# Side-chain replacements in a minibinder against PCu(A)C

The target was the copper chaperone PCu(A)C from Alteromonadaceae.

Target sequence: MKKIWLVMLLSSFGVNAHVLFNNTQIRALPPGVPNTAAYFEVTNDTDTAITFVSGEADFAKRVEIHTHEQSGDMMQMRKLDSITVNAHETLVFQPGGLHVMLLGLTGSVKPGEHRQVTLISATGNRYSFTAVAVKPGETMSMHSHQH

Starting binder, 94 residues: GPEGVVRFRNKNGKTATVDVSGFEELLEEAESEADLLEIFFTLFRQLVTALDDRPDTEIYTSPADFLEKFAAAVTNPEARKKIRSLLDYLESNQ

Predicted structure:
């Protein structure tokens, strides 16, 4: 009985999420716009690097990992084949930088709606998060401490 | 024009059109340069997607050229003013 309790306590710590998504947002854009983006912070709270290579979402035909880059007076956007989050690292996806591109939307994404996005690692593991839809320039904080 | 559609041609002669008509309201509501920049990046993503016939192809454009064409296409005076404000902001940061 005491040994079972110790195992259950250790298992409880081991059941906690090892990959955390925070401040998850998706952009609510005008009707008919065929693509949108998701932004978030992802923390790899494991001892092993995680390399994301693709994604899925039920409301989009394709999910891709992209970055914005500026070179002199030219602007570009580039698809990444992969992105690695090292052990105990936090990686930020934000406007003007890294983002998850949701291509070929099958319907509109309206402000206040919740949408699930899944990232898929190089080892085939699936990591899902729920993002709240917000218009560009609106801020929603998961860390709000008001009432 | 009155269609709210902007036509672009890249350095390789490929053309695309971007429907910007739905973004005039977002521009009117934008209160800061950060909001305007996000709207610019959103429109730039639409352009890159429309011009890219291969997923890995990089697309280059001058932000000023893009924004001037965008300003010419919108009919809403407040949206046009916001685009010109963004142009001034970007030029001051070069």
């Amino acid at each position: 009985m005491k040994k079972i309790w110790l195992v259950m306590l250790l298992s409880s710590f081991g059941v906690n999420a090892h990959v955390l998504f925070n401040n998850t947002q998706i952009r609510a854009l005008p009707p008919g716009v065929p693509n949108t983006a998701a932004y978030f912070e992802v923390t790899n709270d494991t001892d092993t690097a995680i390399t994301f290579v693709s994604g899925e979402a039920d409301f989009a035909k394709r999910v891709e990992i992209h970055t914005h880059e500026q070179s002199g007076d030219m602007m570009q956007m580039r698809k990444l084949d992969s992105i690695t989050v090292n052990a105990h690292e936090t990686l930020v996806f934000q406007p003007g930088g890294l983002h998850v591109m949701l291509l070929g939307l099958t319907g509109s994404v309206k402000p206040g709606e919740h949408r699930q996005v899944t990232l898929i690692s190089a080892t085939g593991n699936r990591y899902s998060f729920t993002a709240v839809a917000v218009k560009p320039g609106e801020t929603m904080s998961m860390h709000s401490h008001q009432h | 024009g009155p269609e709210g559609v902007v036509r672009f041609r890249n350095k390789n002669g490929k053309t695309a059109t971007v429907d910007v008509s739905g973004f005039e309201e977002l521009l009117e509501e934008a209160e800061s340069e950060a909001d305007l920049l996000e709207i610019f990046f959103t429109l730039f993503r639409q352009l890159v997607t429309a011009l890219d016939d291969r997923p890995d192809t990089e697309i280059y454009t001058s932000p000023a050229d893009f924004l001037e064409k965008f300003a010419a296409a919108v009919t809403n005076p407040e949206a046009r003013k916001k685009i010109r404000s963004l142009l001034d902001y970007l030029e001051s940061n070069q």

All structures and outcomes described here were computed, and none reflects a measured affinity.

## Leu26Glu, Asp35Thr and Thr49Asn

The variant combining Leu26Glu, Asp35Thr and Thr49Asn was predicted to have much lower affinity than the starting binder, which remained the working design. Binder Leu26 had rested against target Pro30, Lys135 and Pro136, while binder Asp35 met target Gly137 and binder Thr49 only grazed the surface. The variant could not be placed reliably on the target. A carboxylate between two prolines may have been a poor substitute for leucine, but the three effects were inseparable.

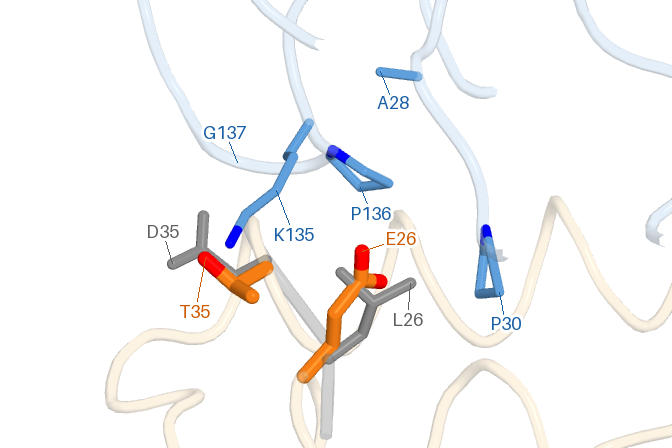
Leu26Glu and Asp35Thr overlaid on the earlier pose near target Pro30, Lys135, Pro136 and Gly137, with old side chains gray, new ones orange and target residues blue. Only one of the repeated predictions is pictured each time, with dashes for its possible hydrogen bonds; the text follows the consensus of the predictions, so the two can differ.

## Leu26Ala and Arg45Lys

Leu26Ala with Arg45Lys weakened predicted binding, and the pair was dropped. Binder Arg45 had hydrogen-bonded to target Tyr39 and lain against Met77, His99 and Met101. No dependable pose emerged. Lysine kept the charge but not the flat guanidinium group, and alanine offered less surface to the target's prolines; either could have mattered.

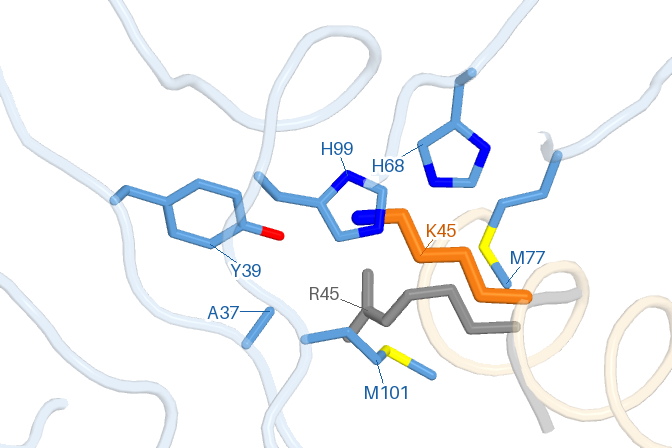
Arg45Lys overlaid on the earlier pose near target Tyr39, Met77, His99 and Met101.

## Glu29Ile

Glu29Ile was judged strongly destabilizing for the modelled complex and was discarded. Glu29, in the binder's first helix, had formed a salt bridge with target Lys135. Isoleucine could not pair with that charge, and the binding geometry became uncertain. Since nothing else was replaced, losing the ion pair was a plausible cause.

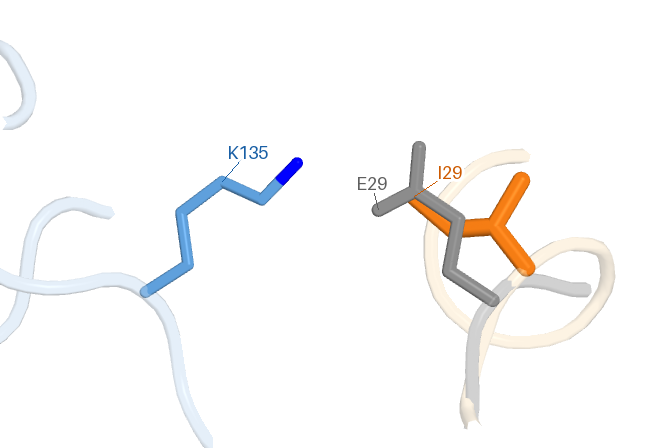
Glu29Ile overlaid on the earlier pose beside target Lys135.

## Thr42Gln

With Thr42Gln, the binder was expected to hold the target more tightly, and this variant became the working design. Threonine, in the binder's second helix, had touched only target Leu29. Glutamine kept that contact, reached target Arg27 and Pro136, and hydrogen-bonded to Tyr39. Its longer chain and terminal amide apparently spanned a gap that threonine could not.

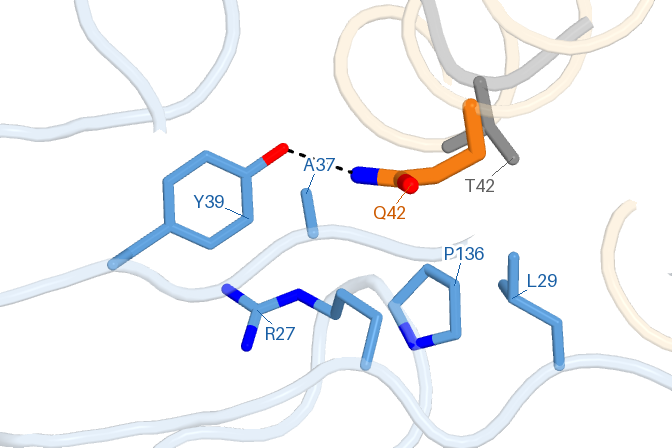
Thr42Gln among target Arg27, Leu29, Tyr39 and Pro136.

## Glu29Leu and Gln46Asn

Following Glu29Leu and Gln46Asn, the complex was computed to be far less stable, so neither was kept. The binder again lost its partner for target Lys135. Binder Gln46, which had touched target Val33 and hydrogen-bonded to the backbone of Asn35, was also shortened by one methylene. With no trustworthy pose, the cost of that shortening could not be judged.

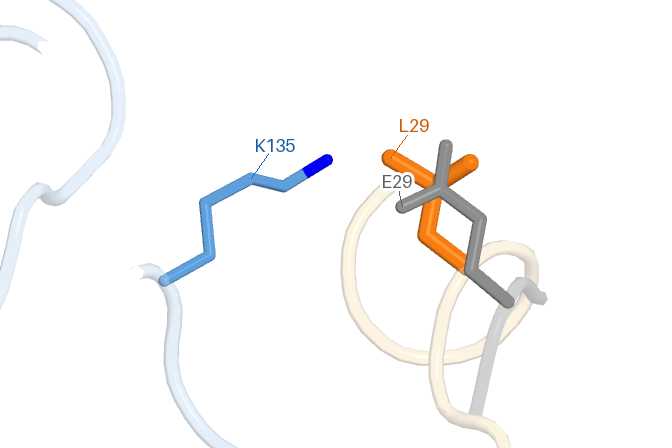
Glu29Leu overlaid on the earlier pose beside target Lys135.

## Phe41Ile and Gln42Phe

The Phe41Ile and Gln42Phe variant showed a large fall in predicted affinity and was set aside. Binder Phe41 had fitted against target His68, Met75, Pro95 and Gly96. The variant's placement was unresolved, but isoleucine lacked the broad aromatic face, and phenylalanine at binder position 42 could not hydrogen-bond to target Tyr39 as glutamine had.

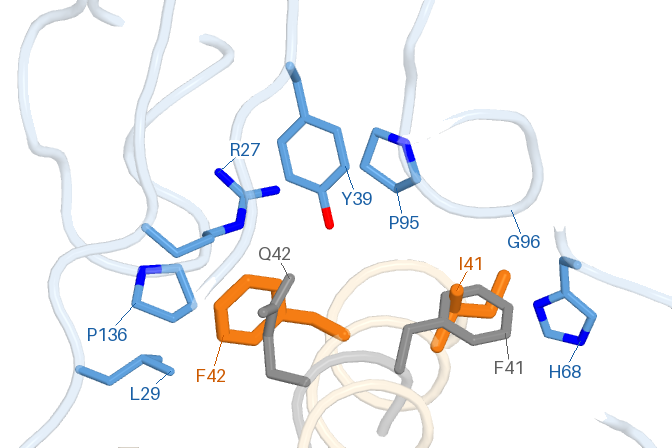
Gln42Phe and Phe41Ile near target Arg27, Leu29, Tyr39, His68 and Pro95.

## Leu26Tyr, Tyr60Glu and Pro63Lys

Together, Leu26Tyr, Tyr60Glu and Pro63Lys strengthened modelled binding, and all three entered the working design. Binder Tyr26 kept leucine's contacts, added target Leu29 and hydrogen-bonded to the backbone of target Ala28. Binder Glu60 met target Met74 and Gln76, as tyrosine had.

At the start of the binder's third helix, Lys63 preserved proline's contact with target Met75 and added hydrogen bonds to Gln70 and the Gly72 backbone. It also formed a main-chain bond with target Asp73, plausibly through the amide hydrogen that proline lacks. Nearby, binder Ser62 gained a bond to Asp73, while binder Arg45 lost one to target His99. No replacement could be credited alone.

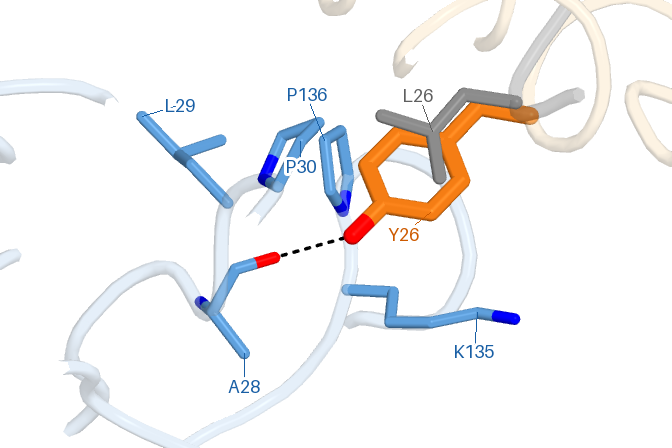
Leu26Tyr against target Ala28, Leu29, Pro30, Lys135 and Pro136.

## Asp35Leu and Gln94Leu

The computed verdict on Asp35Leu with Gln94Leu was severe destabilization, and the working design stood. Binder Asp35 had adjoined target Gly137, whereas the terminal Gln94 had merely brushed target Gly72. The variant found no well-defined position. Both variants lacking Asp35 fared badly, hinting at a preference for aspartate, though neither isolated it.

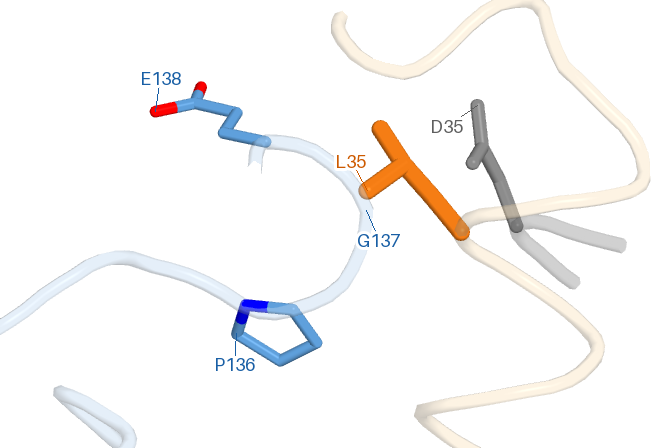
Asp35Leu overlaid on the earlier pose near target Pro136, Gly137 and Glu138.

## Asp52Ile

Asp52Ile gave a binder predicted to be looser than the working design, and it was not retained. Neither residue at this binder loop position touched the target consistently. Elsewhere, binder Tyr26 lost contact with target Leu29, and binder Ala64 lost a backbone hydrogen bond to target Asp73. The effect seemed indirect, and the local contacts did not explain it.

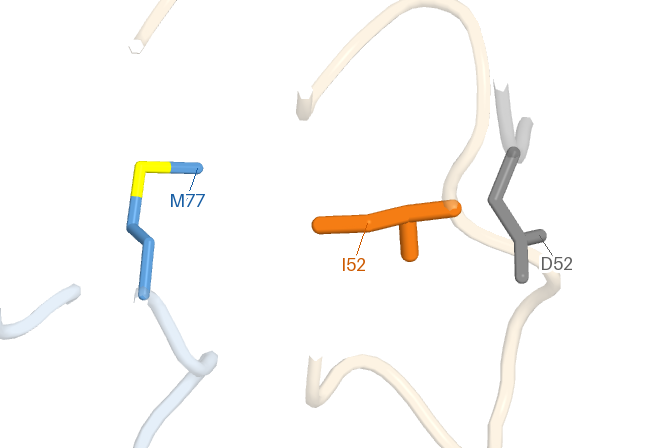
Asp52Ile with target Met77.

## Glu38Gln and Gln94Asp

After Glu38Gln and Gln94Asp, the modelled complex was much less stable, and both were rejected. Binder Glu38 had formed a salt bridge with target Arg27, hydrogen-bonded to the Gly137 backbone and touched Pro95 and Pro136. Glutamine retained only a hydrogen bond to Arg27 and the Pro95 contact. Binder Asp94 made no lasting contact, where glutamine had made little. The neutralized carboxylate was therefore the likelier cause, although it was not tested alone.

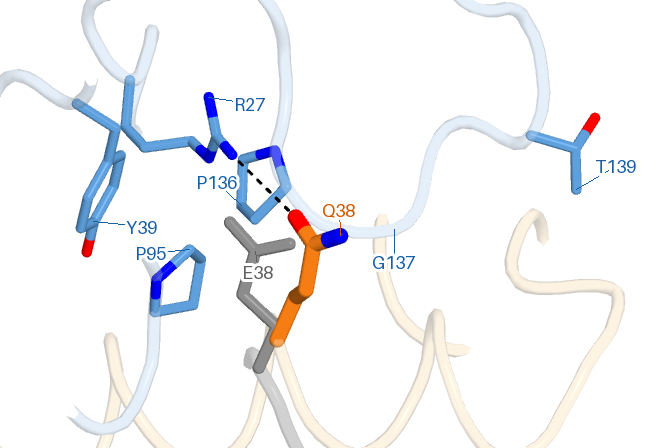
Glu38Gln near target Arg27, Pro95, Pro136 and Gly137.

## Gly22Phe, Glu29Val and Thr61Tyr

The variant bearing Gly22Phe, Glu29Val and Thr61Tyr sharply reduced predicted affinity and went no further. Binder Gly22 had lain at the edge of target Pro30, and binder Thr61 had paired its backbone with target Met75. No reliable arrangement was obtained. The two new rings may have crowded these sites, but removal of the salt bridge to target Lys135, shared with Glu29Ile and Glu29Leu, could have sufficed.

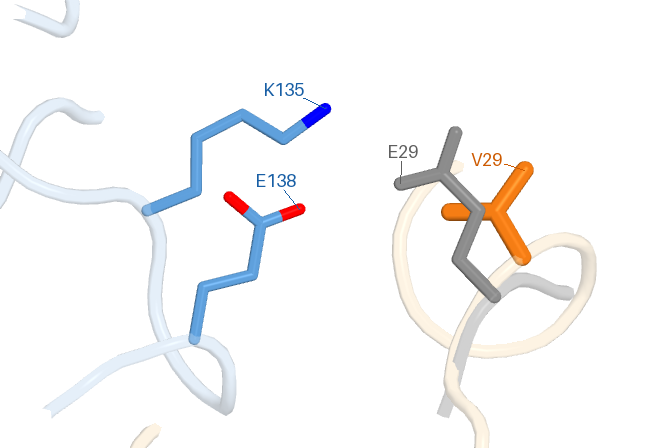
Glu29Val overlaid on the earlier pose near target Lys135 and Glu138.

## Arg45Leu and Thr61Val

Arg45Leu and Thr61Val strengthened predicted binding and were carried forward. In the working design, binder Arg45 had hydrogen-bonded to target Asn35 and touched Thr36, Met77 and Met101. Leucine lay against Met77, His99 and Met101 and bonded to Asn35 through its own backbone. Binder Val61 preserved the main-chain pairing with target Met75.

Binder Val48 also gained contact with target Met101 and Leu103, although binder Phe41 lost target His68 and binder Thr49 lost Met101. A nonpolar side chain probably suited this methionine-rich patch, but valine's share remained unknown.

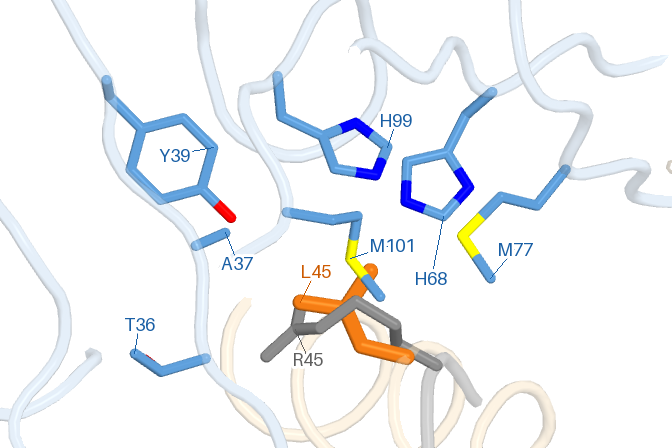
Arg45Leu near target Thr36, Met77, His99 and Met101.

## Gln42Arg and Val48Leu

Gln42Arg with Val48Leu was computed to be highly destabilizing for binding, leaving the working design unchanged. Binder Gln42 had sat against target Arg27, and binder Val48 against target His66, Met77, Met101 and Leu103. The variant's pose was uncertain. Repulsion between two arginines and crowding by the larger leucine were both reasonable explanations.

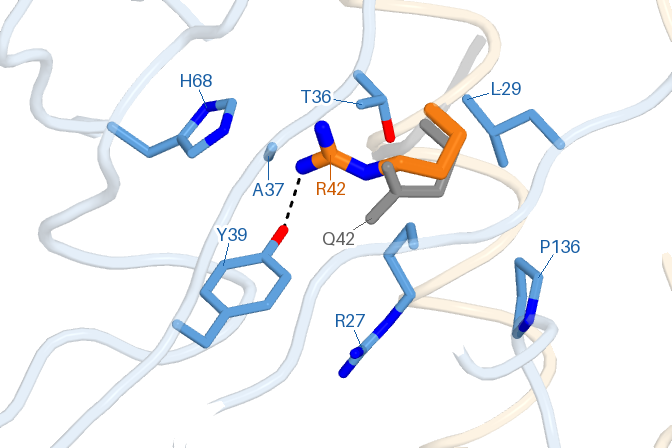
Gln42Arg near target Arg27, Leu29, Tyr39 and Pro136.

## Ile59Val and Leu90His

With Ile59Val and Leu90His, the binder was predicted to be tighter, and it became the working design. Val59, in the binder's third strand, kept the main-chain bond to target Met77. In the fourth helix, Leu90 had made no persistent target contact, whereas histidine touched and hydrogen-bonded to target Asp73. Binder Gln46 gained a bond to target Asn35 as binder Leu45 lost its own, and binder Phe41 and Phe44 each lost a contact. The new partner for Asp73 may have helped, but it was not isolated.

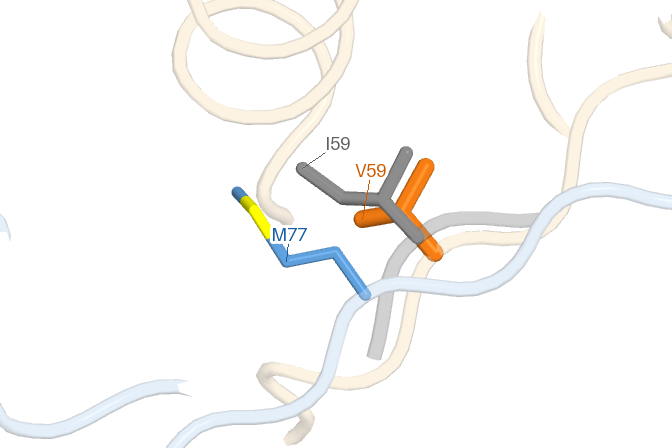
Ile59Val beside target Met77.

## Val48Ala

Following Val48Ala, the complex was predicted to be more stable, and the replacement was adopted. Alanine still touched target Met77, as valine had. The gains came elsewhere: binder Phe44 recovered contact with target Gln76, binder Thr57 hydrogen-bonded to the backbone of target Lys79, and binder Lys63 added a backbone bond to target Asp73. Binder Leu45 lost contact with Met77. The smaller side chain may have let the binder settle against this target strand, consistent with the poor showing of the Val48Leu variant.

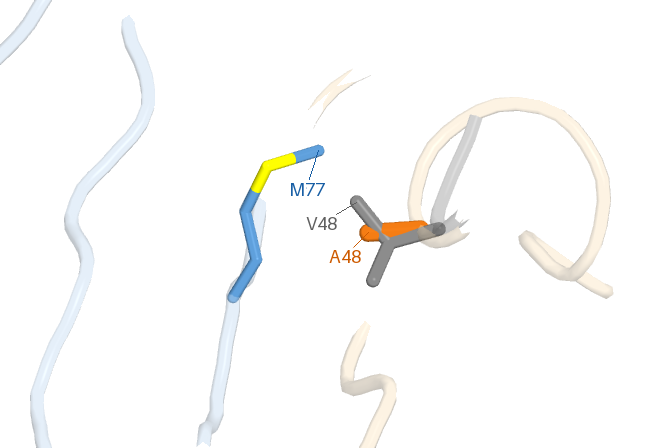
Val48Ala beside target Met77.

## Glu3Pro

The Glu3Pro variant was about neutral for predicted affinity and was not taken up. This loop position near the binder's amino terminus made no sustained target contact with either residue, which probably explained its tolerance.

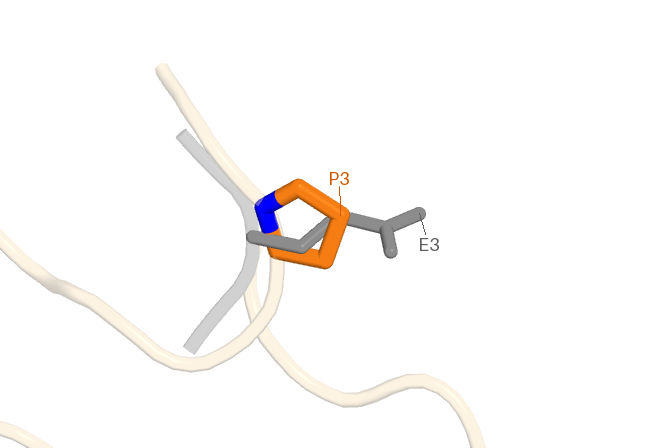
Glu3Pro, with no target residue close enough to be drawn.

## Ile39Val, Thr49Gln and Glu58Thr

Ile39Val, Thr49Gln and Glu58Thr left modelled binding essentially as it was, and none was kept. Binder Gln49 extended threonine's contact with target Leu103 to Asn35 and Met101, but binder Val39 only skimmed target Pro136, which isoleucine had met fully. Binder position 58 shifted from target Arg78 to Gln76, and binder Glu60 lost its hold on Gln76. Gains and losses may have cancelled.

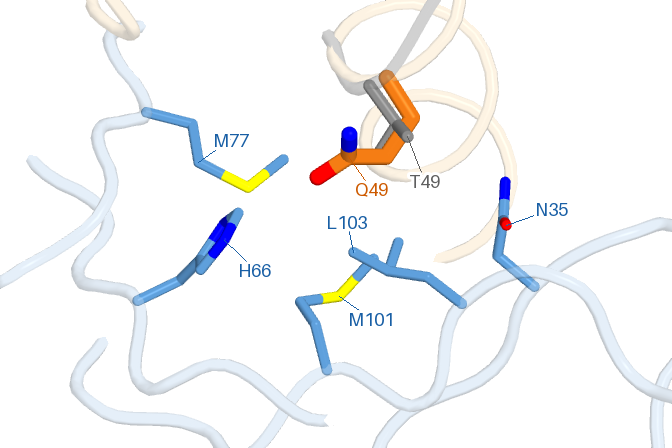
Thr49Gln near target Asn35, Met101 and Leu103.

## Glu58Thr

On its own, Glu58Thr was judged roughly neutral for predicted binding, and the working design was retained. This binder loop residue again exchanged target Arg78 for Gln76. Glutamate had touched the arginine without forming a salt bridge, so its charge apparently contributed little.

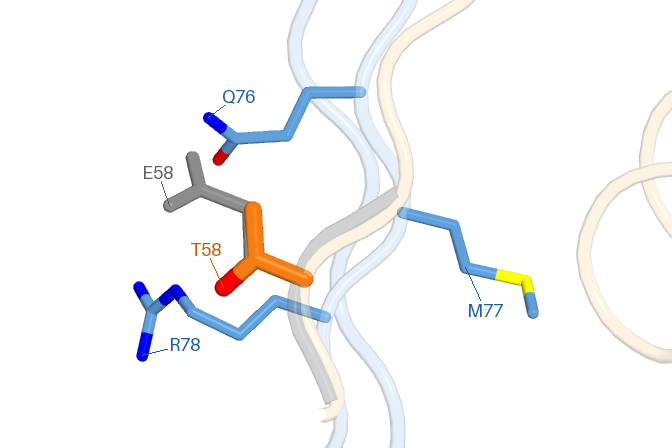
Glu58Thr near target Gln76, Met77 and Arg78.

## What the predictions favored at this target

The best design carried Leu26Tyr, Thr42Gln, Arg45Leu, Val48Ala, Ile59Val, Tyr60Glu, Val61 in place of threonine, Pro63Lys and Leu90His. It had a confidently modelled interface and was predicted to bind far better than the starting binder.

Its sequence was: GPEGVVRFRNKNGKTATVDVSGFEEYLEEAESEADLLEIFFQLFLQLATALDDRPDTEVEVSKADFLEKFAAAVTNPEARKKIRSLLDYHESNQ

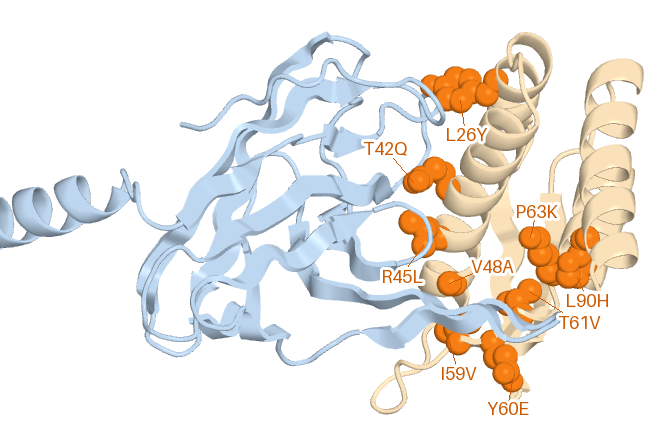
The whole final complex, with the target pale blue, the binder pale orange and side chains that differ from the start as orange spheres.

The predictions favored carboxylates at binder positions 29 and 38, facing target Lys135 and Arg27. Between them, the target's proline-rich loops accommodated tyrosine at binder position 26, which offered both a ring and a hydrogen bond. Glutamine at binder position 42 supplied a long, neutral polar chain that reached target Tyr39.

Against the target's methionines and histidines, the preferred binder surface was nonpolar: phenylalanines at 41 and 44, leucine at 45 and a small alanine at 48. Binder residues 59 and 61 paired through their backbones with target Met77 and Met75, while binder Ser62, Lys63, Ala64 and His90 supplied hydrogen bonds around target Asp73. Several of these preferences rested only on combined replacements.

The predictions argued most clearly against hydrophobic residues at binder position 29, and also against isoleucine at 52, despite its lack of steady target contact. More tentatively, they favored keeping Asp35 and Phe41 in the binder and avoiding a neutral residue at 38, phenylalanine or arginine at 42, and added bulk at 48.